# Reshaping a minibinder for a Streptomyces glycosylhydrolase

Our target is a family 16 glycosylhydrolase from an unclassified Streptomyces, possibly a single domain of it: MGAVWLQTHSWGTIKGSAEDGAEIDLMESAYKADKYAATIHYDGYGADHQQSAQVVAAPALHTTHYQTIGLNWTPSRMEFTCDGQIVRTVTDPKLISQVKEYPILSHEVLDWAEGDVTTAPLDYRSTMYVDWIRVWQ

We start from this 71-residue minibinder: RKLVEPEDFRIDGKGAFEIKRSGNKLVATFRNTPDAKSGRGEVPFILPPEVKPGALIEVRARLPPTVRFAV

Backbone model:
């Protein structure tokens, strides 16, 4: 599974709102070749956890082609992009983080996504390539 | 807006991952070996300067072919 996401240092003090921090997944791609999720997680990972997810069609993502995953983040609007096209727009103020976040790239092999790796071929390899990361602010 | 060049970032790879970095380029490879005890490992992550509302973030990436192992 490959992911591009933002993490908060702290969150969950304002229930029902991502304003005090969120996990913002620009792209989370599991075993599905033609799509990924753009998701906002808030109120921690426990019993109060909330999320807002949108499935994005991305037919090239698991191919030999690069795609550019982006977020245009403002106090009142988030635009999730793929190859320069807006694929999700968020204007609900309860879903928009107002705090500093740190960017993360992830490559994982997960039981709920790829399954049990102990059943994989011994020489199985899975490679994520990143050509560049750019931040403007 | 100005392009913010990362001055510091770290790679935090765990488990059966091999990580290669060259400037802003990253190659993260999972390799199944006899020592792989679980399919889960944290991938390398880059911590460019923290971002806040007003930021534009872009990542140019290519993912591996999808797989599903037996359960």
């Amino acid at each position: 599974m490959g992911a591009v996401w933002l993490q908060t240092h702290s969150w969950g003090t304002i229930k029902g709102s991502a304003e005090d921090g969120a996990e913002i997944d620009l792209m989370e791609s599991a075993y599905k070749a033609d799509k990924y999720a753009a998701t906002i997680h808030y109120d921690g990972y426990g019993a109060d956890h909330q999320q807002s997810a949108q499935v994005v069609a991305a037919p090239a993502l698991h191919t030999t082609h690069y795609q550019t995953i982006g977020l245009n983040w403002t106090p009142s609007r988030m635009e999730f992009t793929c190859d320069g096209q807006i694929v999700r727009t968020v204007t609900d103020p309860k879903l928009i983080s107002q705090v500093k976040e740190y960017p993360i790239l992830s490559h994982e092999v997960l039981d709920w996504a790829e399954g049990d790796v102990t059943t994989a071929p011994l020489d199985y390899r899975s490679t994520m390539y990143v050509d560049w990361i750019r931040v403007w602010q | 807006r100005k392009l913010v060049e990362p001055e510091d970032f770290r790679i935090d790879g765990k488990g059966a991952f091999e990580i290669k970095r060259s400037g802003n380029k990253l190659v993260a490879t999972f390799r199944n070996t006899p020592d792989a005890k679980s399919g889960r490992g944290e991938v390398p992550f880059i911590l460019p300067p923290e971002v806040k509302p007003g930021a534009l973030i872009e990542v140019r990436a290519r993912l591996p072919p999808t797989v599903r192992f037996a359960v």

The site is rich in strands. The binder pairs backbone to backbone with the target around Q67–W73 and S126–W136, and its tail lies along the target's E114–Y124 stretch. Every structure and binding outcome here is computed, not measured.

## F30H + F45M + I46V + T66P

If we apply F30H + F45M + I46V + T66P, predicted binding stays flat. H30 keeps F30's backbone pairing with target S126 but lets go of target V117. M45 still packs against target L105 and now pairs with its backbone, V46 reaches target Y102, and P66 gives up threonine's hydrogen bond to target Y31. Gains and losses may cancel, and we keep the starting design.

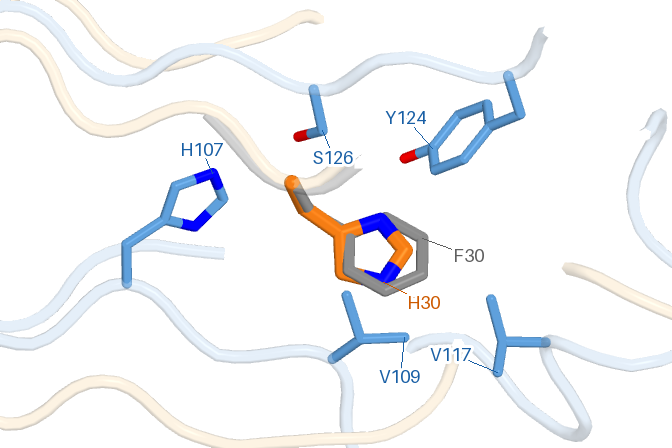
F30H near target V109, V117 and Y124, with the old side chain gray, the new one orange and target residues blue. In every panel, a dashed line is a polar contact in that particular model; the discussion ignores those that don't recur across predictions.

## P64A

The binder bearing P64A performs like the running best in the model. Proline rests against target S126 and T127, with a backbone hydrogen bond to target H62. Alanine, whose backbone can donate a hydrogen bond, pairs with target T127 instead. It looks like an even trade, and proline stays.

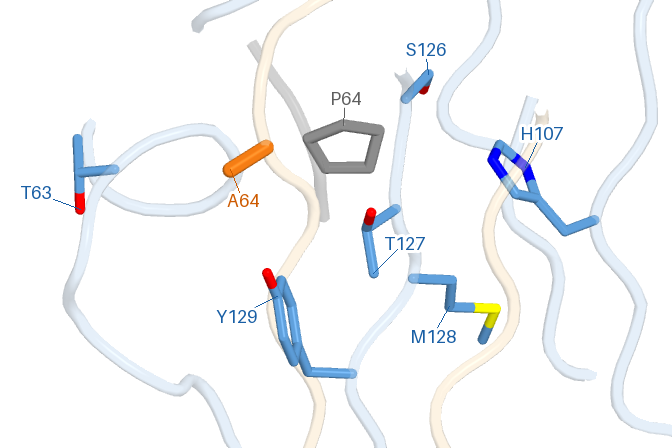
P64A beside target S126, T127 and M128.

## I46L

In silico, I46L should not alter affinity. Isoleucine only grazes target P103 and I104, and leucine finds no lasting contact. There is apparently little at stake here, so we leave I46 alone.

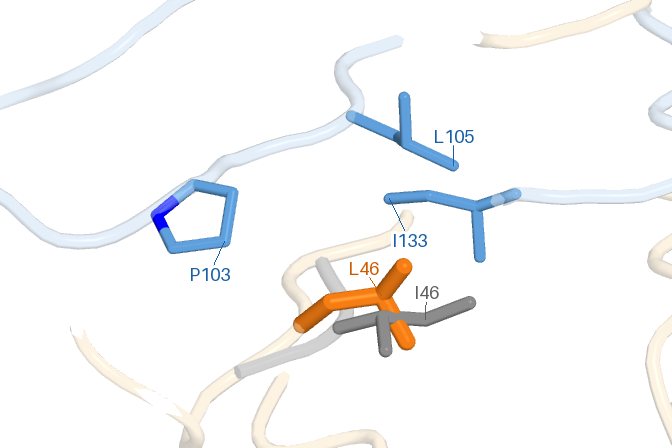
I46L with target P103, L105 and I133.

## N24Y + F30Q + A55F + F69A

Now we make N24Y + F30Q + A55F + F69A, and predicted binding suffers. Y24 loses asparagine's hydrogen bond to target I133, and Q30 no longer packs on target V117 or Y124. A69 abandons the pocket that phenylalanine fills, around target V117, A120 and Y124. F55 does add packing on target V135 and Q137. Losing both rings from one hydrophobic patch is a plausible cause, though no swap is isolated. We drop the set.

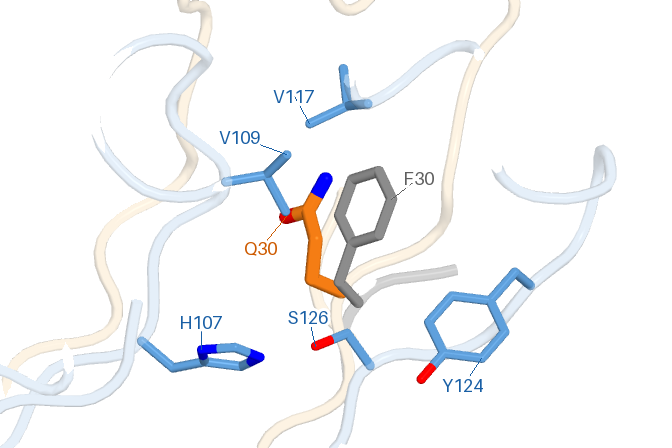
F30Q with target V109, V117 and Y124.

## L3D + F17D + F69N

The L3D + F17D + F69N variant seems, by prediction, to have lower affinity than the running best. D3 trades leucine's packing on target R134 and W136 for a salt bridge to that arginine. D17 falls away from target H107 and E108, and N69 leaves its pocket. Small polar groups probably cannot replace the surface those rings bury, so again we keep what we have.

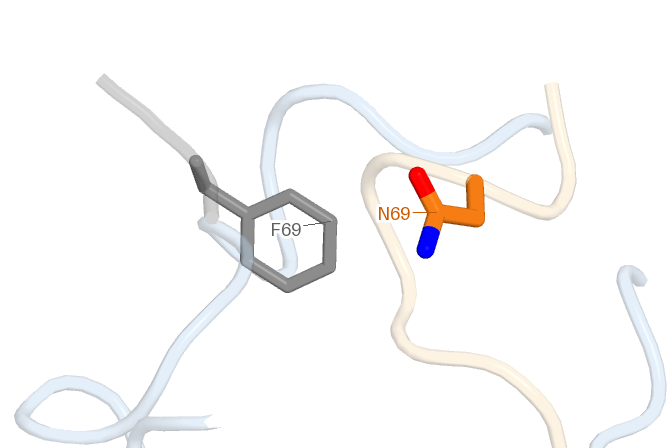
F69N, with the old binder laid onto the new pose and no target residue close enough to draw.

## R1K + K25H + L26Y

Should the binder carry R1K + K25H + L26Y, its expected affinity holds steady. K1 loses arginine's hydrogen bond to target N72. H25 exchanges a salt bridge with target D131 for a hydrogen bond to the backbone of target V130, while Y26 extends its packing to target I133. The lost polar contacts seem dispensable or compensated. The running best stands.

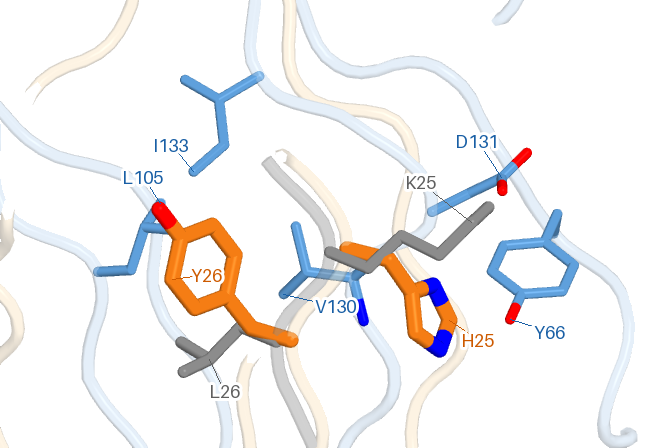
L26Y and K25H near target V130, D131 and I133.

## R1M + L3E + N24T + T66P

If we introduce R1M + L3E + N24T + T66P, predicted binding goes up. M1 packs on target R134 and W136, and E3 gains a salt bridge to that arginine. Removing a positive charge and adding a negative one plausibly suits this spot, although L3D made the same bridge in a design that fared worse.

T24 shifts its hydrogen bond from the backbone of target I133 to that of D131. P66 again packs on target Y31 and H62. The binder's N-terminus also slides, so its V4 pairs with target I133 instead of V135. We cannot credit any one swap, and all four go forward.

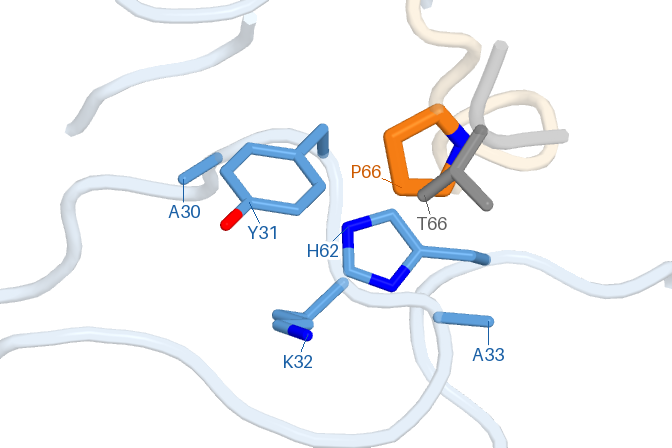
T66P among target Y31, A33 and H62.

## A70N

With A70N, the binder is predicted to match the running best. Alanine's backbone hydrogen bond to target T119 gives way to packing against the same residue. Asparagine seems to offer nothing extra, so alanine remains.

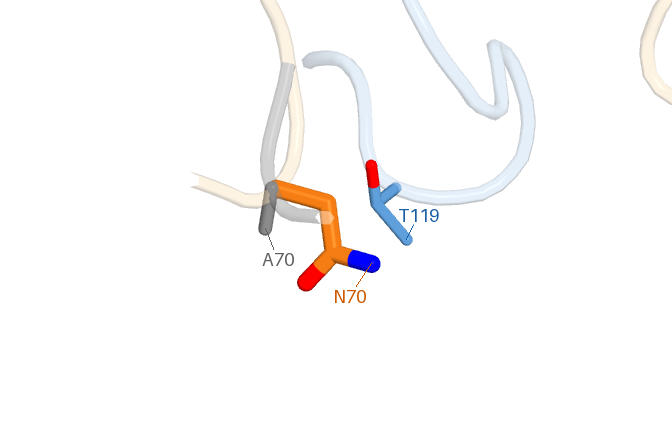
A70N beside target T119.

## P44N

In silico, P44N should raise affinity. Proline only brushes target I104–S106, whereas asparagine packs on target I104 and hydrogen-bonds to target S106. Position 44 lies in a strand, where proline's ring restricts the backbone and removes a donor. The gain may come from the new bond, a more regular strand, or both. This swap stands alone, so it earns the credit, and we keep it.

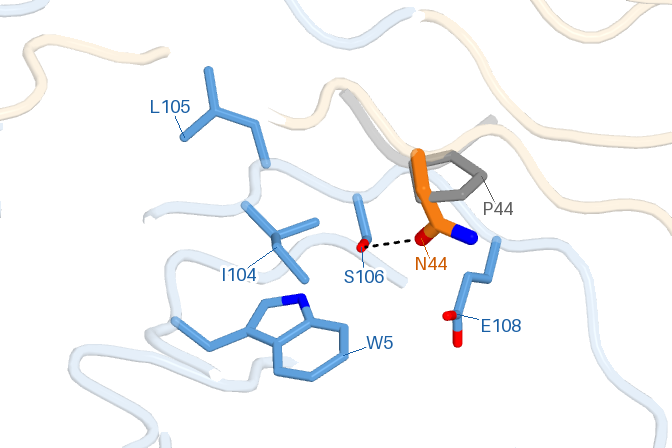
P44N with target I104, L105 and S106.

## E3L + P64E + P66T + V67L

Next comes E3L + P64E + P66T + V67L, with no net effect on modelled binding. L3 gives up the salt bridge to target R134 but recovers packing on target W136. E64 pairs with target T127, as alanine did. T66 exchanges packing on target Y31 for a hydrogen bond to target H62, and L67 reaches beyond target Y124 to S126. Two earlier swaps are reversed here, so neither appears indispensable. The running best is unchanged.

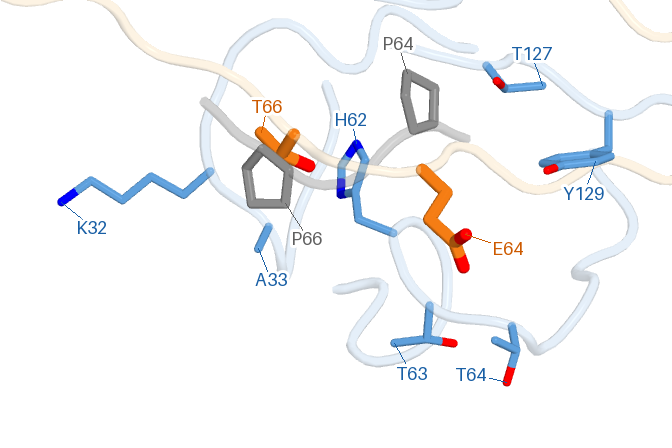
P64E and P66T near target A33, H62 and T127.

## V4L + V27Y + E42W

The V4L + V27Y + E42W variant appears to have higher predicted affinity than the running best. L4 keeps valine's hold on target I133 and also reaches target V135. Y27 offers a ring to target Y129, where valine sat. E42 puts an acid next to target E108, and tryptophan packs there without the repulsion. Each could help, but they arrive together, and we carry all three forward.

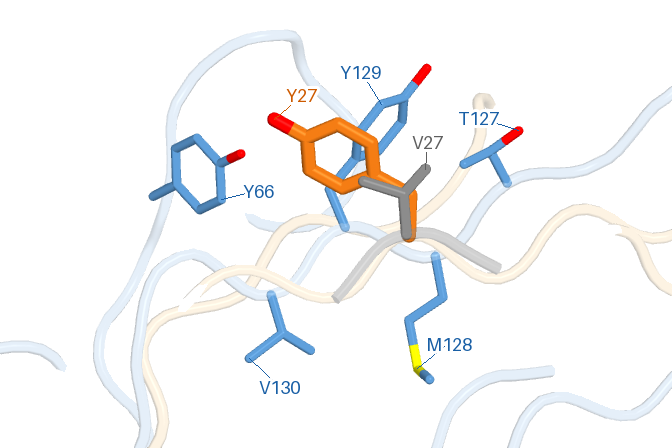
V27Y beside target Y129.

## F45P + L47Q + V59L + A61L

Should the binder take on F45P + L47Q + V59L + A61L, its predicted affinity falls steeply. P45 loses both packing and backbone pairing with target L105. Q47 loses leucine's pairing with target P103 and its hydrophobic contacts with target L105 and I133. L59 keeps valine's contacts, and L61 adds packing on target M27, I69 and V130. The likeliest explanation is that the strand carrying 45 and 47 comes loose, though crowding by the larger residues remains possible. We discard the set.

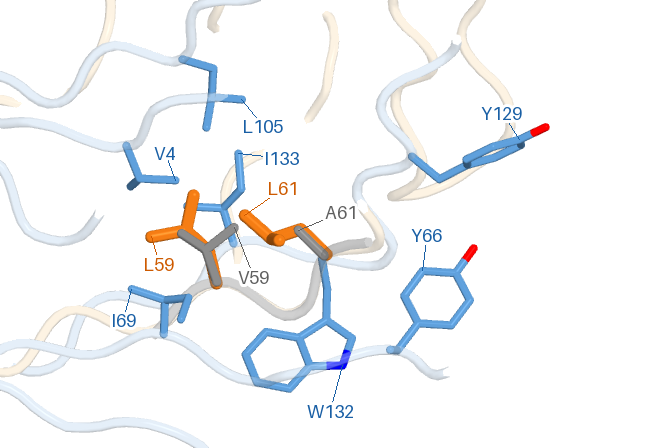
V59L and A61L among target V4, I69, L105 and I133.

## F9Y + T29I + R31F + E50Q

If we make F9Y + T29I + R31F + E50Q, modelled binding goes down. Y9 still touches target I133, and F31 removes a positive charge from beside target R125. But I29 cannot make threonine's hydrogen bond to target T127, and Q50 loses glutamate's salt bridge to target K100 and hydrogen bond to target H9. Those losses may outweigh the charge relief. The running best stays.

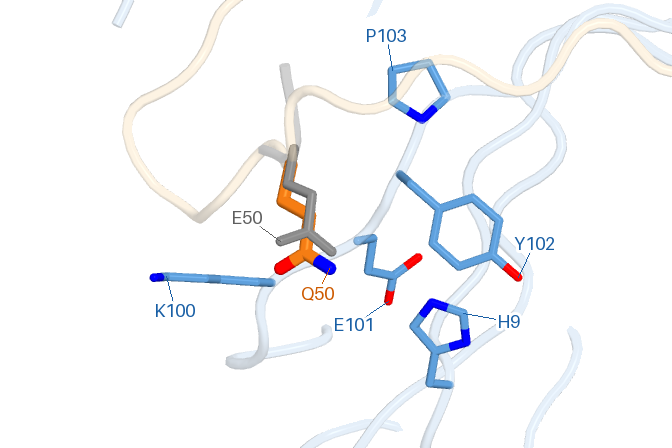
E50Q near target H9, K100 and E101.

## W42F + V43F + I57L + A70D

The binder bearing W42F + V43F + I57L + A70D underperforms the running best in the prediction. F42 still packs on target E108, and F43 still pairs with target H107. L57 shifts its packing from target L6 to target L26. D70 loses alanine's backbone pairing with target D116, perhaps because this stretch is already acidic. The contacts don't single out a cause, and we keep none of these swaps.

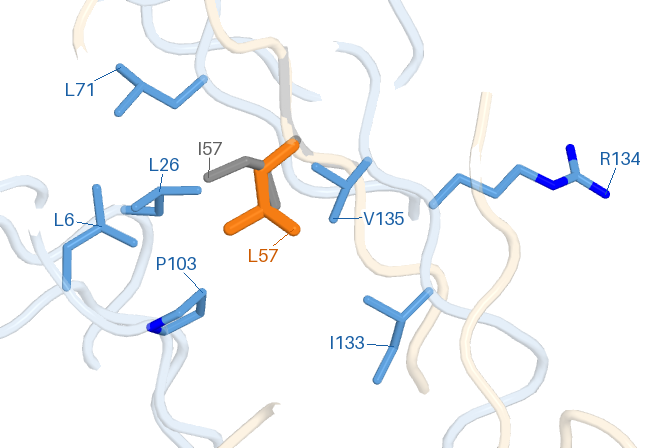
I57L with target L6, L26 and L71.

## L47I

In silico, L47I should leave affinity where it is. Isoleucine loses touch with target I133 but preserves the pairing with target P103 and the packing on target L105. Either hydrophobic shape seems to serve, and leucine stays.

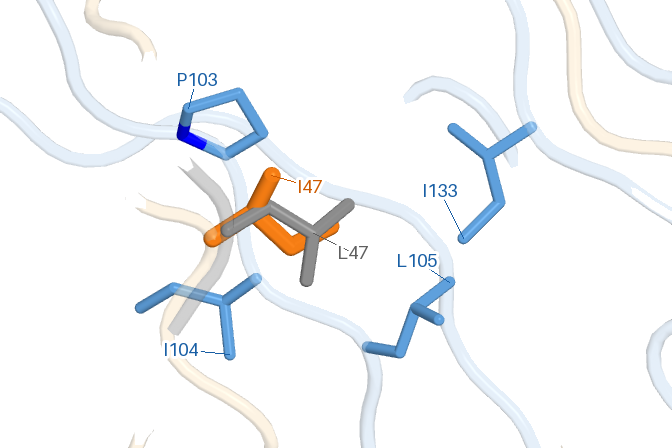
L47I with target P103, L105 and I133.

## L26F + G41K + F45R + L63V

We change the binder by L26F + G41K + F45R + L63V, and predicted binding weakens. F26 adds packing on target V130 and I133. K41 loses glycine's backbone pairing with target V109. R45 finds a salt bridge to target E108 but surrenders phenylalanine's hold on target L105. V63 loses contact with target M27 and pairing with target L61. The lost backbone bonds are a likely cost, and we set this design aside.

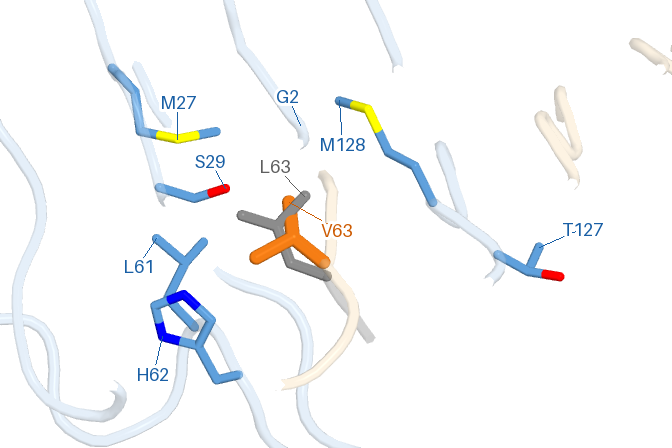
L63V near target M27, L61 and H62.

## The overall best design

The overall best carries R1M + L3E + V4L + N24T + V27Y + E42W + P44N + T66P: MKELEPEDFRIDGKGAFEIKRSGTKLYATFRNTPDAKSGRGWVNFILPPEVKPGALIEVRARLPPPVRFAV

It is predicted to bind far better than the starting design, with a confidently modelled interface.

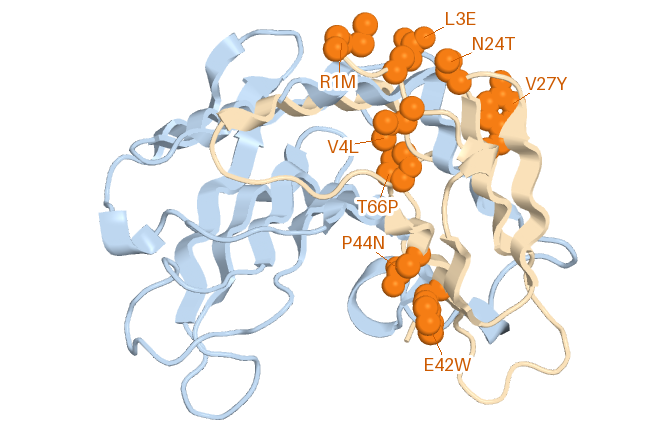
The final complex, with the target pale blue, the binder pale orange and side chains that differ from the start as orange spheres.

## What this target wants

The predictions favor continuous backbone pairing, through binder positions 26–30, 41–47 and 54–63. Along target P103–V109, they favor asparagine over proline at binder 44, the only isolated gain. They also favor hydrophobic side chains against target L105: phenylalanine or methionine at 45, and leucine or isoleucine at 47.

The remaining preferences come from grouped swaps and are less certain. They point to phenylalanine at binder 69, a ring at 30, leucine at 4 and aromatics at 27 and 42. Polar partners matter too, with binder T29 facing target T127 and binder E50 facing target K100. Binder positions 46 and 64 look forgiving.

The predictions argue against proline within the 41–47 strand, a polar or charged residue at 45 or 47, and a small side chain at 69. An acid at 42, beside target E108, also looks best avoided. A new salt bridge appears to be poor compensation when it costs strand pairing or buried hydrophobic surface.